Side-chain swaps in a minibinder against a Faithunavirus KTSC domain-containing protein

The target is a KTSC domain-containing protein from Faithunavirus.

Target sequence, possibly one domain of the protein: MNANLRAYIAHTAKAHGWAVLKTEQDPVDKARGITVVAYTRGDTRIYVSWRGPYDVVTAVWDYCGPTQRFAYGSALTKALAVQQWLVR

Starting binder sequence: MSNKEKAVEQYKEFIRLVREEAKKNGKDVESKISALRSALENEKASTKDLVNKLSDLTAPVEDEEKKNYIDTNALIFLNYFKAAKKEAAQ

The two are predicted to dock like this:
């Protein structure tokens, strides 16, 4: 099986009870080739921004009550942050 | 297969991919691999330290599709490695 960050993150989300929240794509994102995937579990939402056909992670953030957190750094660092948020 | 055995297998594949890309691009990555191995053997190394060492190997990969594949292997390895460490600490 060919490994892919988006597929691996989606698998983690499903394994830990997260659902994919259907959202309309922002027209600016669409023009830039960006897809935002939202994972929801209870009152928590985690967002991951993927660019282009090779699923380059460009941004990750979540909502913890009124607070919004972003993860920064390399693609791997951002992917790890999402993974850690999903398994909590 | 145990989490330790899975981590070893995933580590081997990750390193193979990194060396293959380095060879293709005329780069030498052995000092970075040594640094990663040292961090993995350090019981006090944080997950952040490990990710930084892994990222030092994957971030220079220019082919976005290959970088994504190699990063995925790194993340899978890290998950098995952490699980194996947790089991060993019981």
């Amino acid at each position: 099986m060919n490994a892919n960050l988006r597929a691996y993150i989606a698998h983690t989300a499903k394994a830990h009870g997260w659902a994919v929240l259907k959202t309309e794509q922002d027209p600016v994102d669409k023009a830039r080739g960006i897809t935002v995937v939202a994972y929801t579990r209870g009152d928590t939402r985690i967002y991951v921004s993927w660019r282009g056909p090779y699923d380059v992670v460009t941004a990750v953030w979540d909502y913890c009550g009124p607070t919004q957190r972003f993860a920064y750094g390399s693609a791997l660092t951002k992917a790890l942050a999402v993974q850690q948020w999903l398994v909590r | 297969m145990s989490n330790k055995e899975k981590a070893v297998e995933q580590y081997k594949e990750f390193i193979r991919l990194v060396r293959e890309e380095a060879k293709k691009n005329g780069k030498d990555v052995e000092s970075k691999i040594s640094a990663l191995r040292s961090a993995l053997e350090n019981e006090k190394a944080s997950t952040k330290d490990l990710v930084n060492k892994l990222s030092d190997l994957t971030a220079p990969v220019e082919d976005e599709e290959k970088k994504n594949y190699i990063d995925t292997n790194a993340l899978i390895f890290l998950n098995y490695f952490k699980a194996a460490k947790k089991e060993a600490a019981q």

All structures and binding outcomes described here are computed predictions, and none has been measured.

The first design tries S55N/E64D, and predicted binding drops. On binder helix 3, N55 keeps the hydrogen bond that serine makes to target S74. On helix 4, D64 still lies against target Y54 and V56 but loses the salt bridge to target R51. Aspartate is one carbon shorter than glutamate and may not reach, although either swap could contribute to the drop. The starting design remains the current lead.

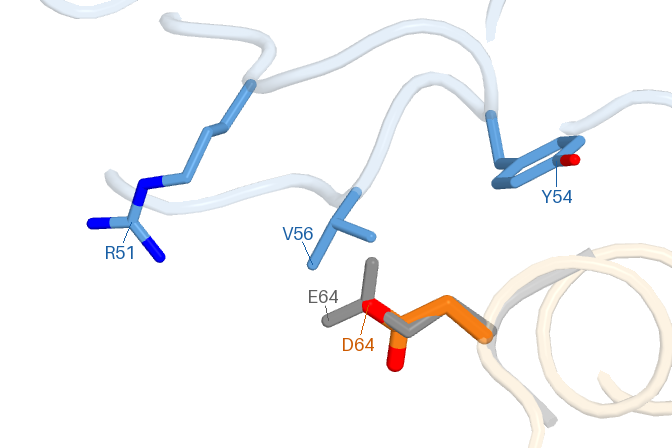
Binder swap E64D, with the old side chain in gray, the new one in orange, and target R51, Y54 and V56 in blue. Dashes in these pictures mark polar contacts in a single prediction; the text follows the consensus of the predictions, so the two can differ.

The binder with V51L/L75A is predicted to fall far short of the current lead. In the lead, binder V51 touches target L76, T77 and L80, while binder L75 sits against target Y8, A79 and L80. The variant cannot be placed reliably on the target, so its contacts are unknown. Trimming leucine to alanine plausibly removes important hydrophobic contact, but the larger residue at binder position 51 may also matter.

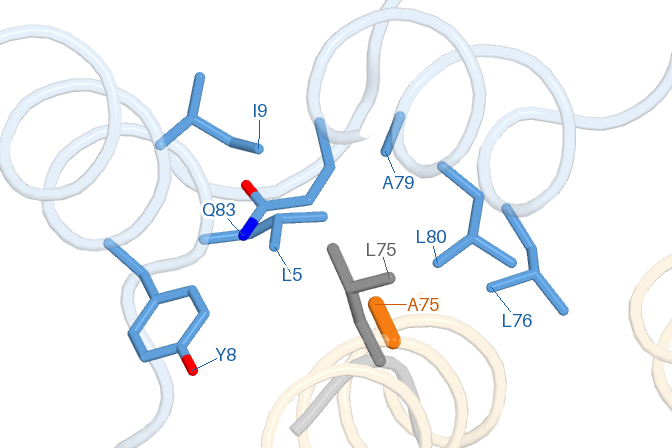
Binder swap L75A among target L5, Y8, I9, L76, A79, L80 and Q83.

With N73M/K82I, modelled binding improves. Both positions lie at the edge of the interface on helix 4: before and after, binder residue 73 only grazes target A3, and binder residue 82 only grazes target Q84. Elsewhere, binder L75 gains contacts with target L5 and Q83. The more hydrophobic helix may settle a little differently, but the local contacts do not explain the gain. Both swaps are carried forward in the new lead.

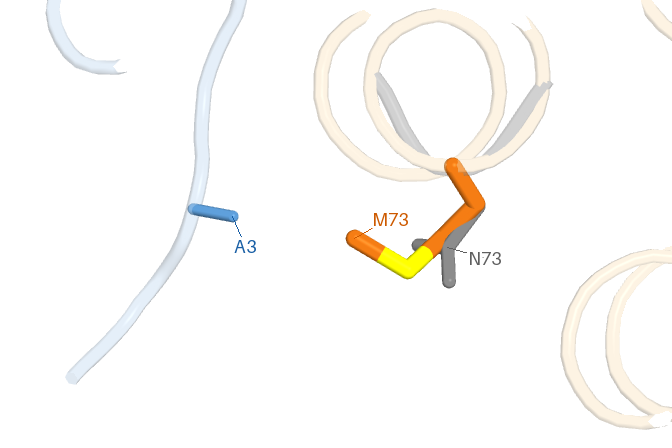
Binder swap N73M beside target A3.

Predicted affinity for V51N/L78R is much lower. Binder N51 keeps valine's contact with target L80 but loses target L76. Binder R78 reaches further than leucine, touching target L80 and Q84 and hydrogen bonding to the backbone of that L80. Meanwhile, binder E64 and E65 leave target Y54, and binder N68 loses its bond to the backbone of target L5. Polar groups probably suit this leucine-rich patch poorly, even when they add a hydrogen bond. Neither swap is kept.

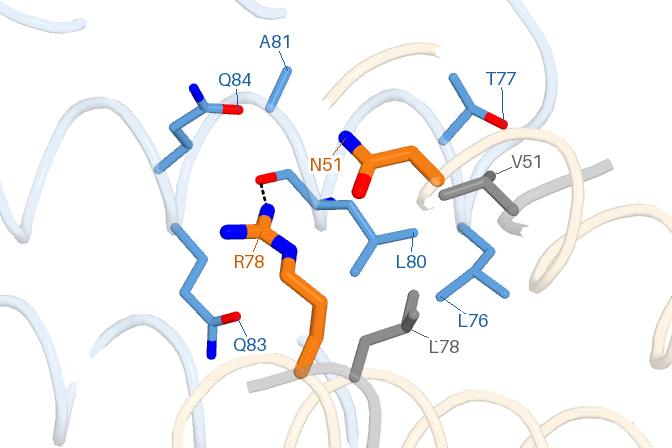
Binder swaps V51N/L78R near target L76, T77, L80 and Q84.

The next design tries L54M/D71L, and computed binding rises. Binder position 54, on helix 3, gives up steady contact with target L76, while L71, on helix 4, touches target L5 as aspartate does. Binder L75 now reaches target I9 and binder N79 bonds to target Q83, though the bond from binder S55 to target S74 is among the losses. A reasonable inference is that leucine avoids the cost of stripping water from a charge beside a hydrophobic surface. The swaps are not tested separately, and both join the current lead.

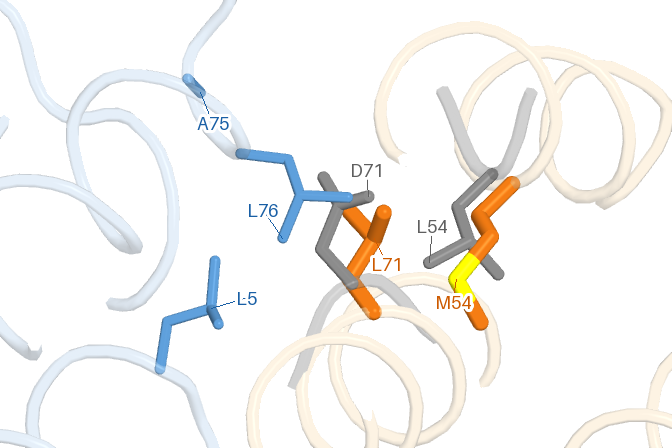
Binder swaps L54M/D71L with target L5, A75 and L76.

The binder with V51N/N68W is expected to bind far more weakly than the current lead. In the lead, binder V51 rests on target L76 and T77, and binder N68, on helix 4, fits against target loop residues N4 and Y54. No dependable bound arrangement emerges for the variant. Tryptophan may be too bulky beside those loops, but V51N also appears in an earlier large loss, so the blame cannot be assigned to N68W alone.

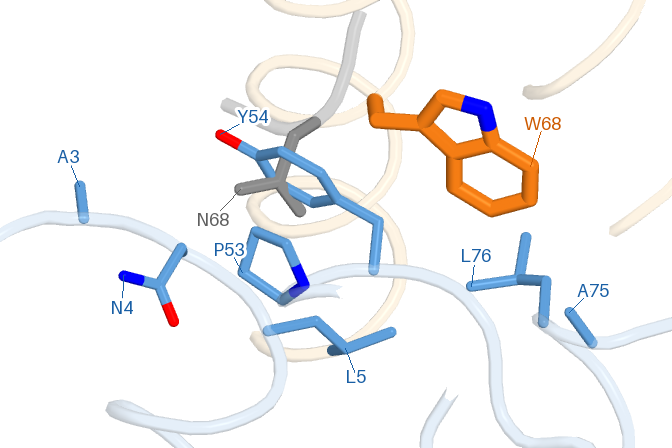
Binder swap N68W near target A3, N4, L5, P53 and Y54.

With L71Y/L78I, predicted binding suffers badly. Binder Y71 touches target Y54 and L76 in place of target L5, while binder I78 keeps leucine's contact with target L80. Binder K67 and N68 gain contacts with target Y54 and P53 respectively, but binder L75 and N79 both lose target Q83. This suggests that the large ring, or the branched isoleucine, shifts helix 4 at the expense of its later turns. The current lead stands.

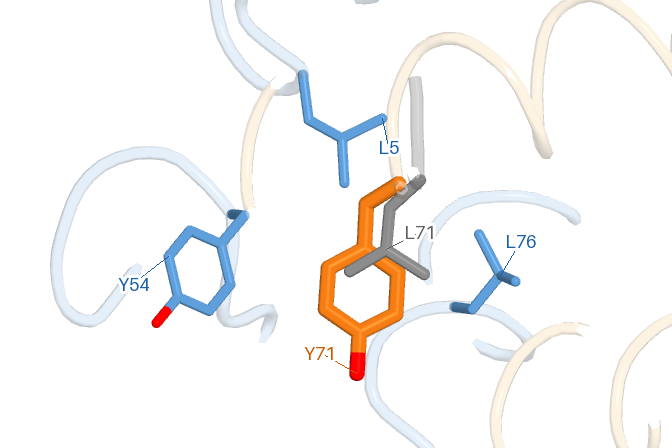
Binder swap L71Y with target L5, Y54 and L76.

Expected affinity for Y69K/I82T is about the same. On helix 4, binder K69 touches target A3 as tyrosine does, so the ring seems dispensable. Binder T82 only brushes target Q84, whereas isoleucine lies against both target L80 and Q84. New contacts from binder K67 and L71 to target Y54, and from binder T72 to target L5, may compensate. The swaps are not adopted.

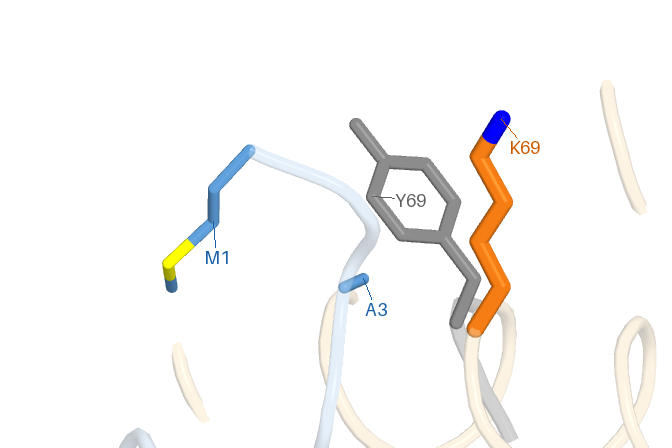
Binder swap Y69K beside target M1 and A3.

Another design tries V51I/E65M, and modelled binding holds steady. Binder I51 retains target L76 and T77 and adds target L80. Binder M65, on helix 4, meets target Y54, where glutamate has no lasting contact. Isoleucine shares valine's branched, nonpolar character, which may be why it is tolerated. The added contacts bring no clear benefit, and the current lead is unchanged.

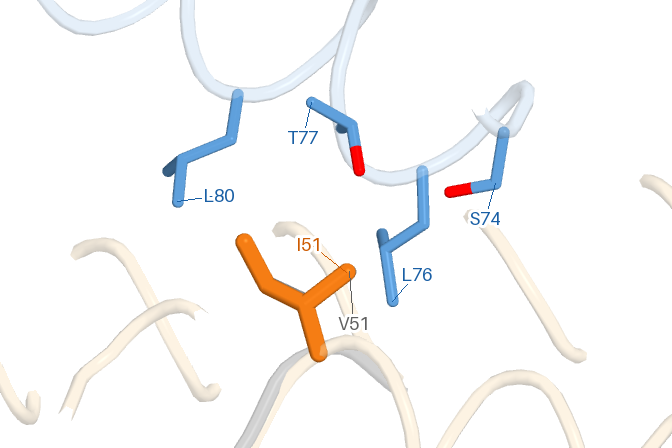
Binder swap V51I with target S74, L76, T77 and L80.

The binder with L75M/K86Q is predicted to underperform the current lead by a wide margin. Binder L75 nestles among target L5, Y8, I9, A79, L80 and Q83. Methionine picks up target L76 but loses target I9 and A79, and binder T72 loses its hydrogen bond to the backbone of target L5. Binder position 86 only skims target Q84 with either side chain, making L75M the likelier cause. This pocket appears to need leucine's shape as well as its hydrophobicity.

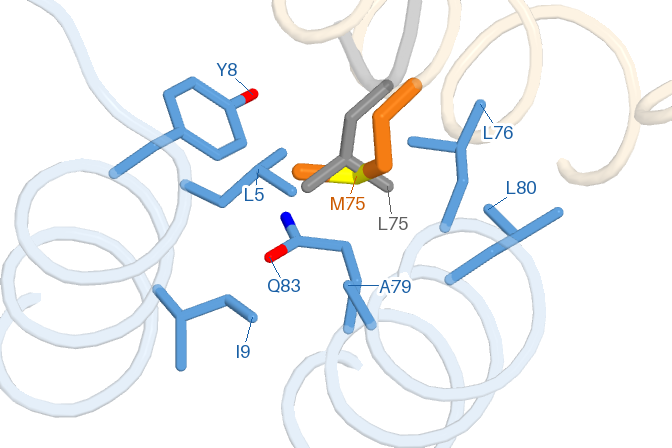
Binder swap L75M among target L5, Y8, I9, L76, A79, L80 and Q83.

With L71W/I76V, computed binding falls sharply. In the current lead, binder L71 touches target L5, and binder I76, also on helix 4, touches target Y8. The variant has no trustworthy position on the target from which to read new contacts. Together with the tyrosine result, this suggests that binder position 71 has little room for an aromatic ring, though the smaller valine could also weaken contact with target Y8.

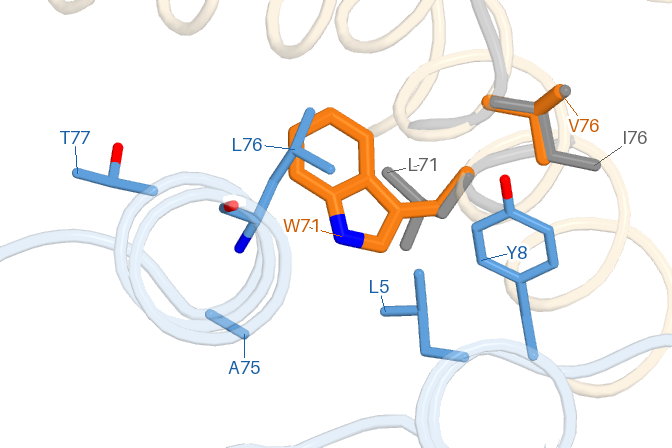
Binder swaps L71W/I76V overlaid on the earlier design's pose, with target L5, Y8, A75, L76 and T77.

Predicted affinity for Y69A/I76M is improved. Binder A69 makes only glancing contact with target A3, where tyrosine rests against it, and binder M76 keeps isoleucine's contact with target Y8. Binder K67 and L71 gain target Y54, and binder T72 gains target L5. The same gains accompany Y69K/I82T without an improvement, so they cannot be the whole explanation. Alanine's preference for helices or methionine's flexible fit against the target's ring may help. Both swaps enter the current lead.

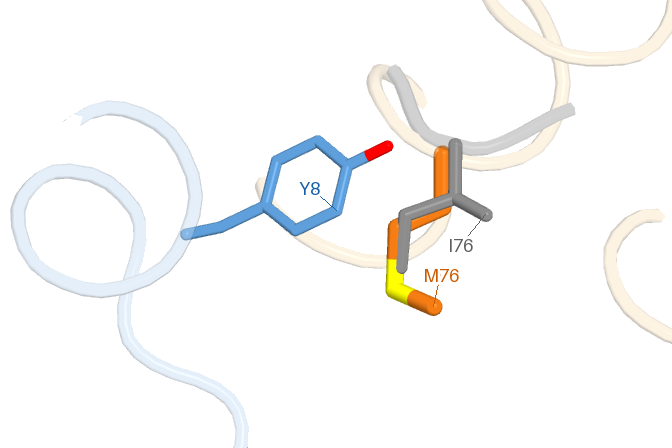
Binder swap I76M beside target Y8.

The following design tries L71E/I82A, and predicted binding drops steeply. Binder L71 lies against target Y54 and L76, whereas glutamate merely skirts target L5, A75 and L76. Binder A82 loses isoleucine's contacts with target L80 and Q84. Binder K67 and N68 also leave target Y54, and binder L75 leaves target I9. Because threonine at binder position 82 is tolerated with little contact, returning a negative charge to position 71 is the more probable cause.

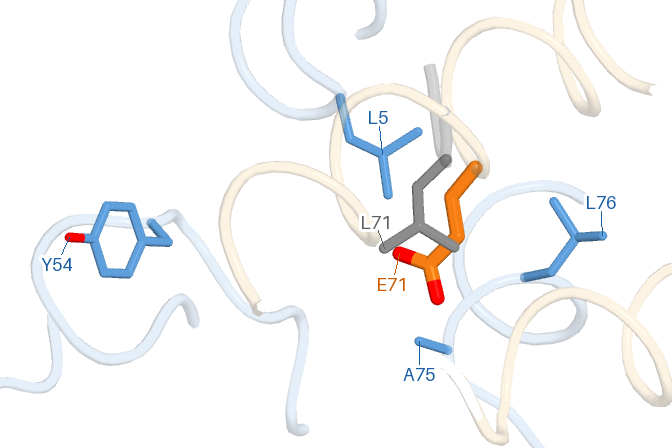
Binder swap L71E with target L5, Y54, A75 and L76.

The binder with L71I/M73L roughly matches the current lead in modelled binding. Binder I71 keeps target Y54 but loses target L76, and binder L73 gives up methionine's faint contact with target A3. A hydrogen bond appears between binder E64 and target Y54, while the one between binder N79 and target Q83 disappears. Both positions seem to accept a nonpolar side chain of similar size, but the lead retains L71 and M73.

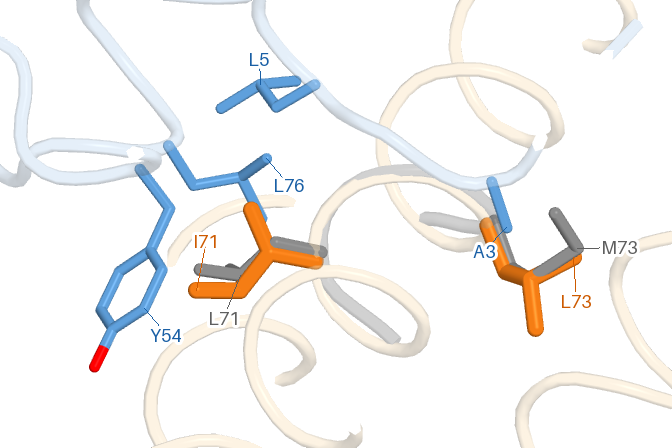
Binder swaps L71I/M73L with target A3, L5, Y54 and L76.

With L78F/I82L, computed binding suffers. Binder F78 touches target L80 but lacks leucine's contact with target L76. Binder L82 meets target L80 and Q84 just as isoleucine does, while neighbouring binder N79 no longer lies snugly against target Q83. Both swaps preserve hydrophobic character, so the cost probably comes from shape, perhaps a ring that fits less well across the target's leucines. Neither is kept.

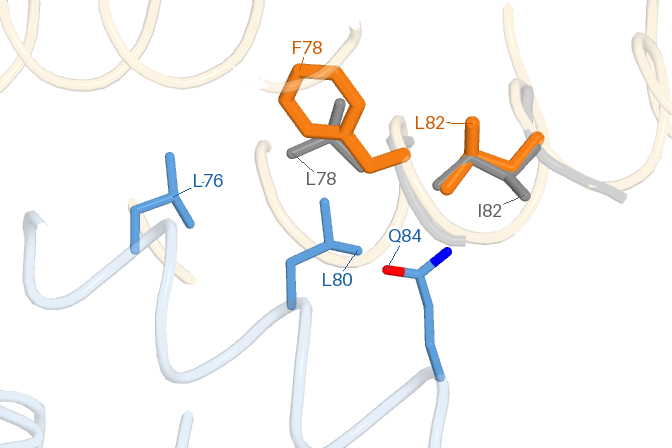
Binder swaps L78F/I82L with target L76, L80 and Q84.

Expected affinity for M54E/E64M is greatly reduced. In the current lead, binder M54 sits at the fringe of target L76, and binder E64 lies against target P53 and Y54. The variant's placement is too uncertain for contacts to explain the result. A new charge near the target's leucine could be costly, as could losing glutamate beside the target loop.

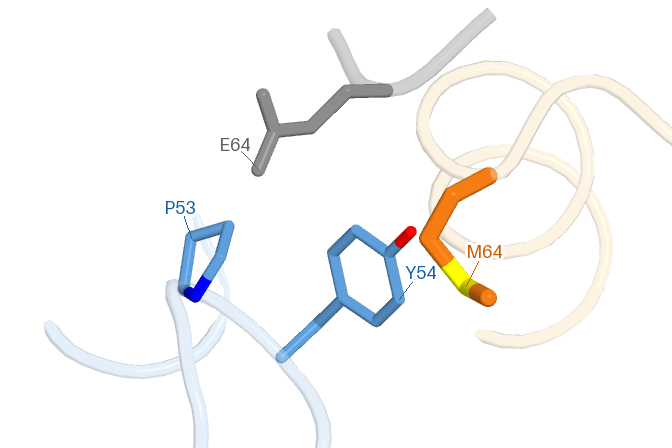
Binder swap E64M overlaid on the earlier design's pose, with target P53 and Y54.

A further design tries L71I/T72M, and modelled binding drops a long way. Binder T72, on helix 4, touches target A3, N4, L5 and Y8 and hydrogen bonds to the backbone of target N4 and L5. Methionine has no hydroxyl, loses those bonds and touches only target N4 and Y8. Binder I71 again keeps target Y54 without target L76, and binder L75 loses target Q83. Since L71I is tolerated alongside M73L, T72M is the likely cause.

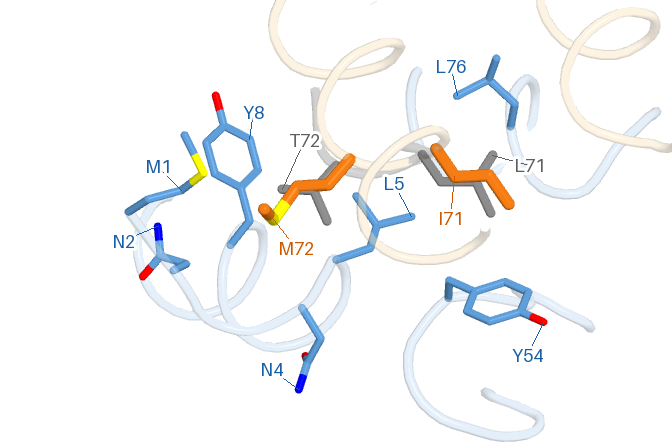
Binder swaps L71I/T72M with target N4, L5, Y8, Y54 and L76.

The best design overall carries L54M/Y69A/D71L/N73M/I76M/K82I. It is predicted to bind far better than the starting design, and its interface is modelled with confidence.

Final binder sequence: MSNKEKAVEQYKEFIRLVREEAKKNGKDVESKISALRSALENEKASTKDLVNKMSDLTAPVEDEEKKNAILTMALMFLNYFIAAKKEAAQ

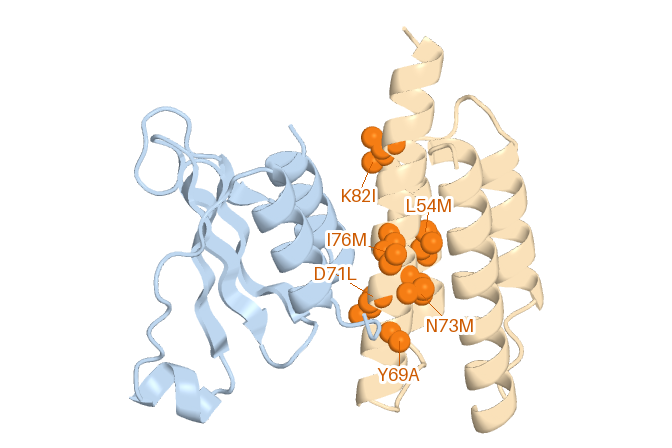
The whole final complex, with the target in pale blue, the binder in pale orange and the side chains that differ from the start as orange spheres.

For this target, the predictions favor a binder helix that lays medium-sized nonpolar side chains along the surface formed by target L5, Y8, I9, L76, A79 and L80. Binder L75 sits at the centre, where leucine is preferred and designs with alanine or methionine fare much worse. Binder position 71 favors leucine or isoleucine beside target Y54, and position 78 does best as leucine. From helix 3, binder position 51 can cover target L76 and T77 with either valine or isoleucine.

Around that core, the favored designs keep compact polar side chains: binder T72 and N68 bond to the backbone near the start of the target chain, and binder N79 bonds to target Y8, Q83 and Q84. Binder E64 and K67 lie against target Y54, binder M76 against target Y8, and binder I82 against target L80 and Q84. Binder positions 69, 73 and 82 appear to allow some variety.

The predictions argue against acidic or aromatic residues at binder position 71, polar residues at 51 or 78, and larger replacements at 68 or 72. Because the swaps come in pairs, each of these preferences is an inference. Together they favor side chains whose size and shape let helix 4 keep both its hydrophobic fit and its hydrogen bonds to the target backbone.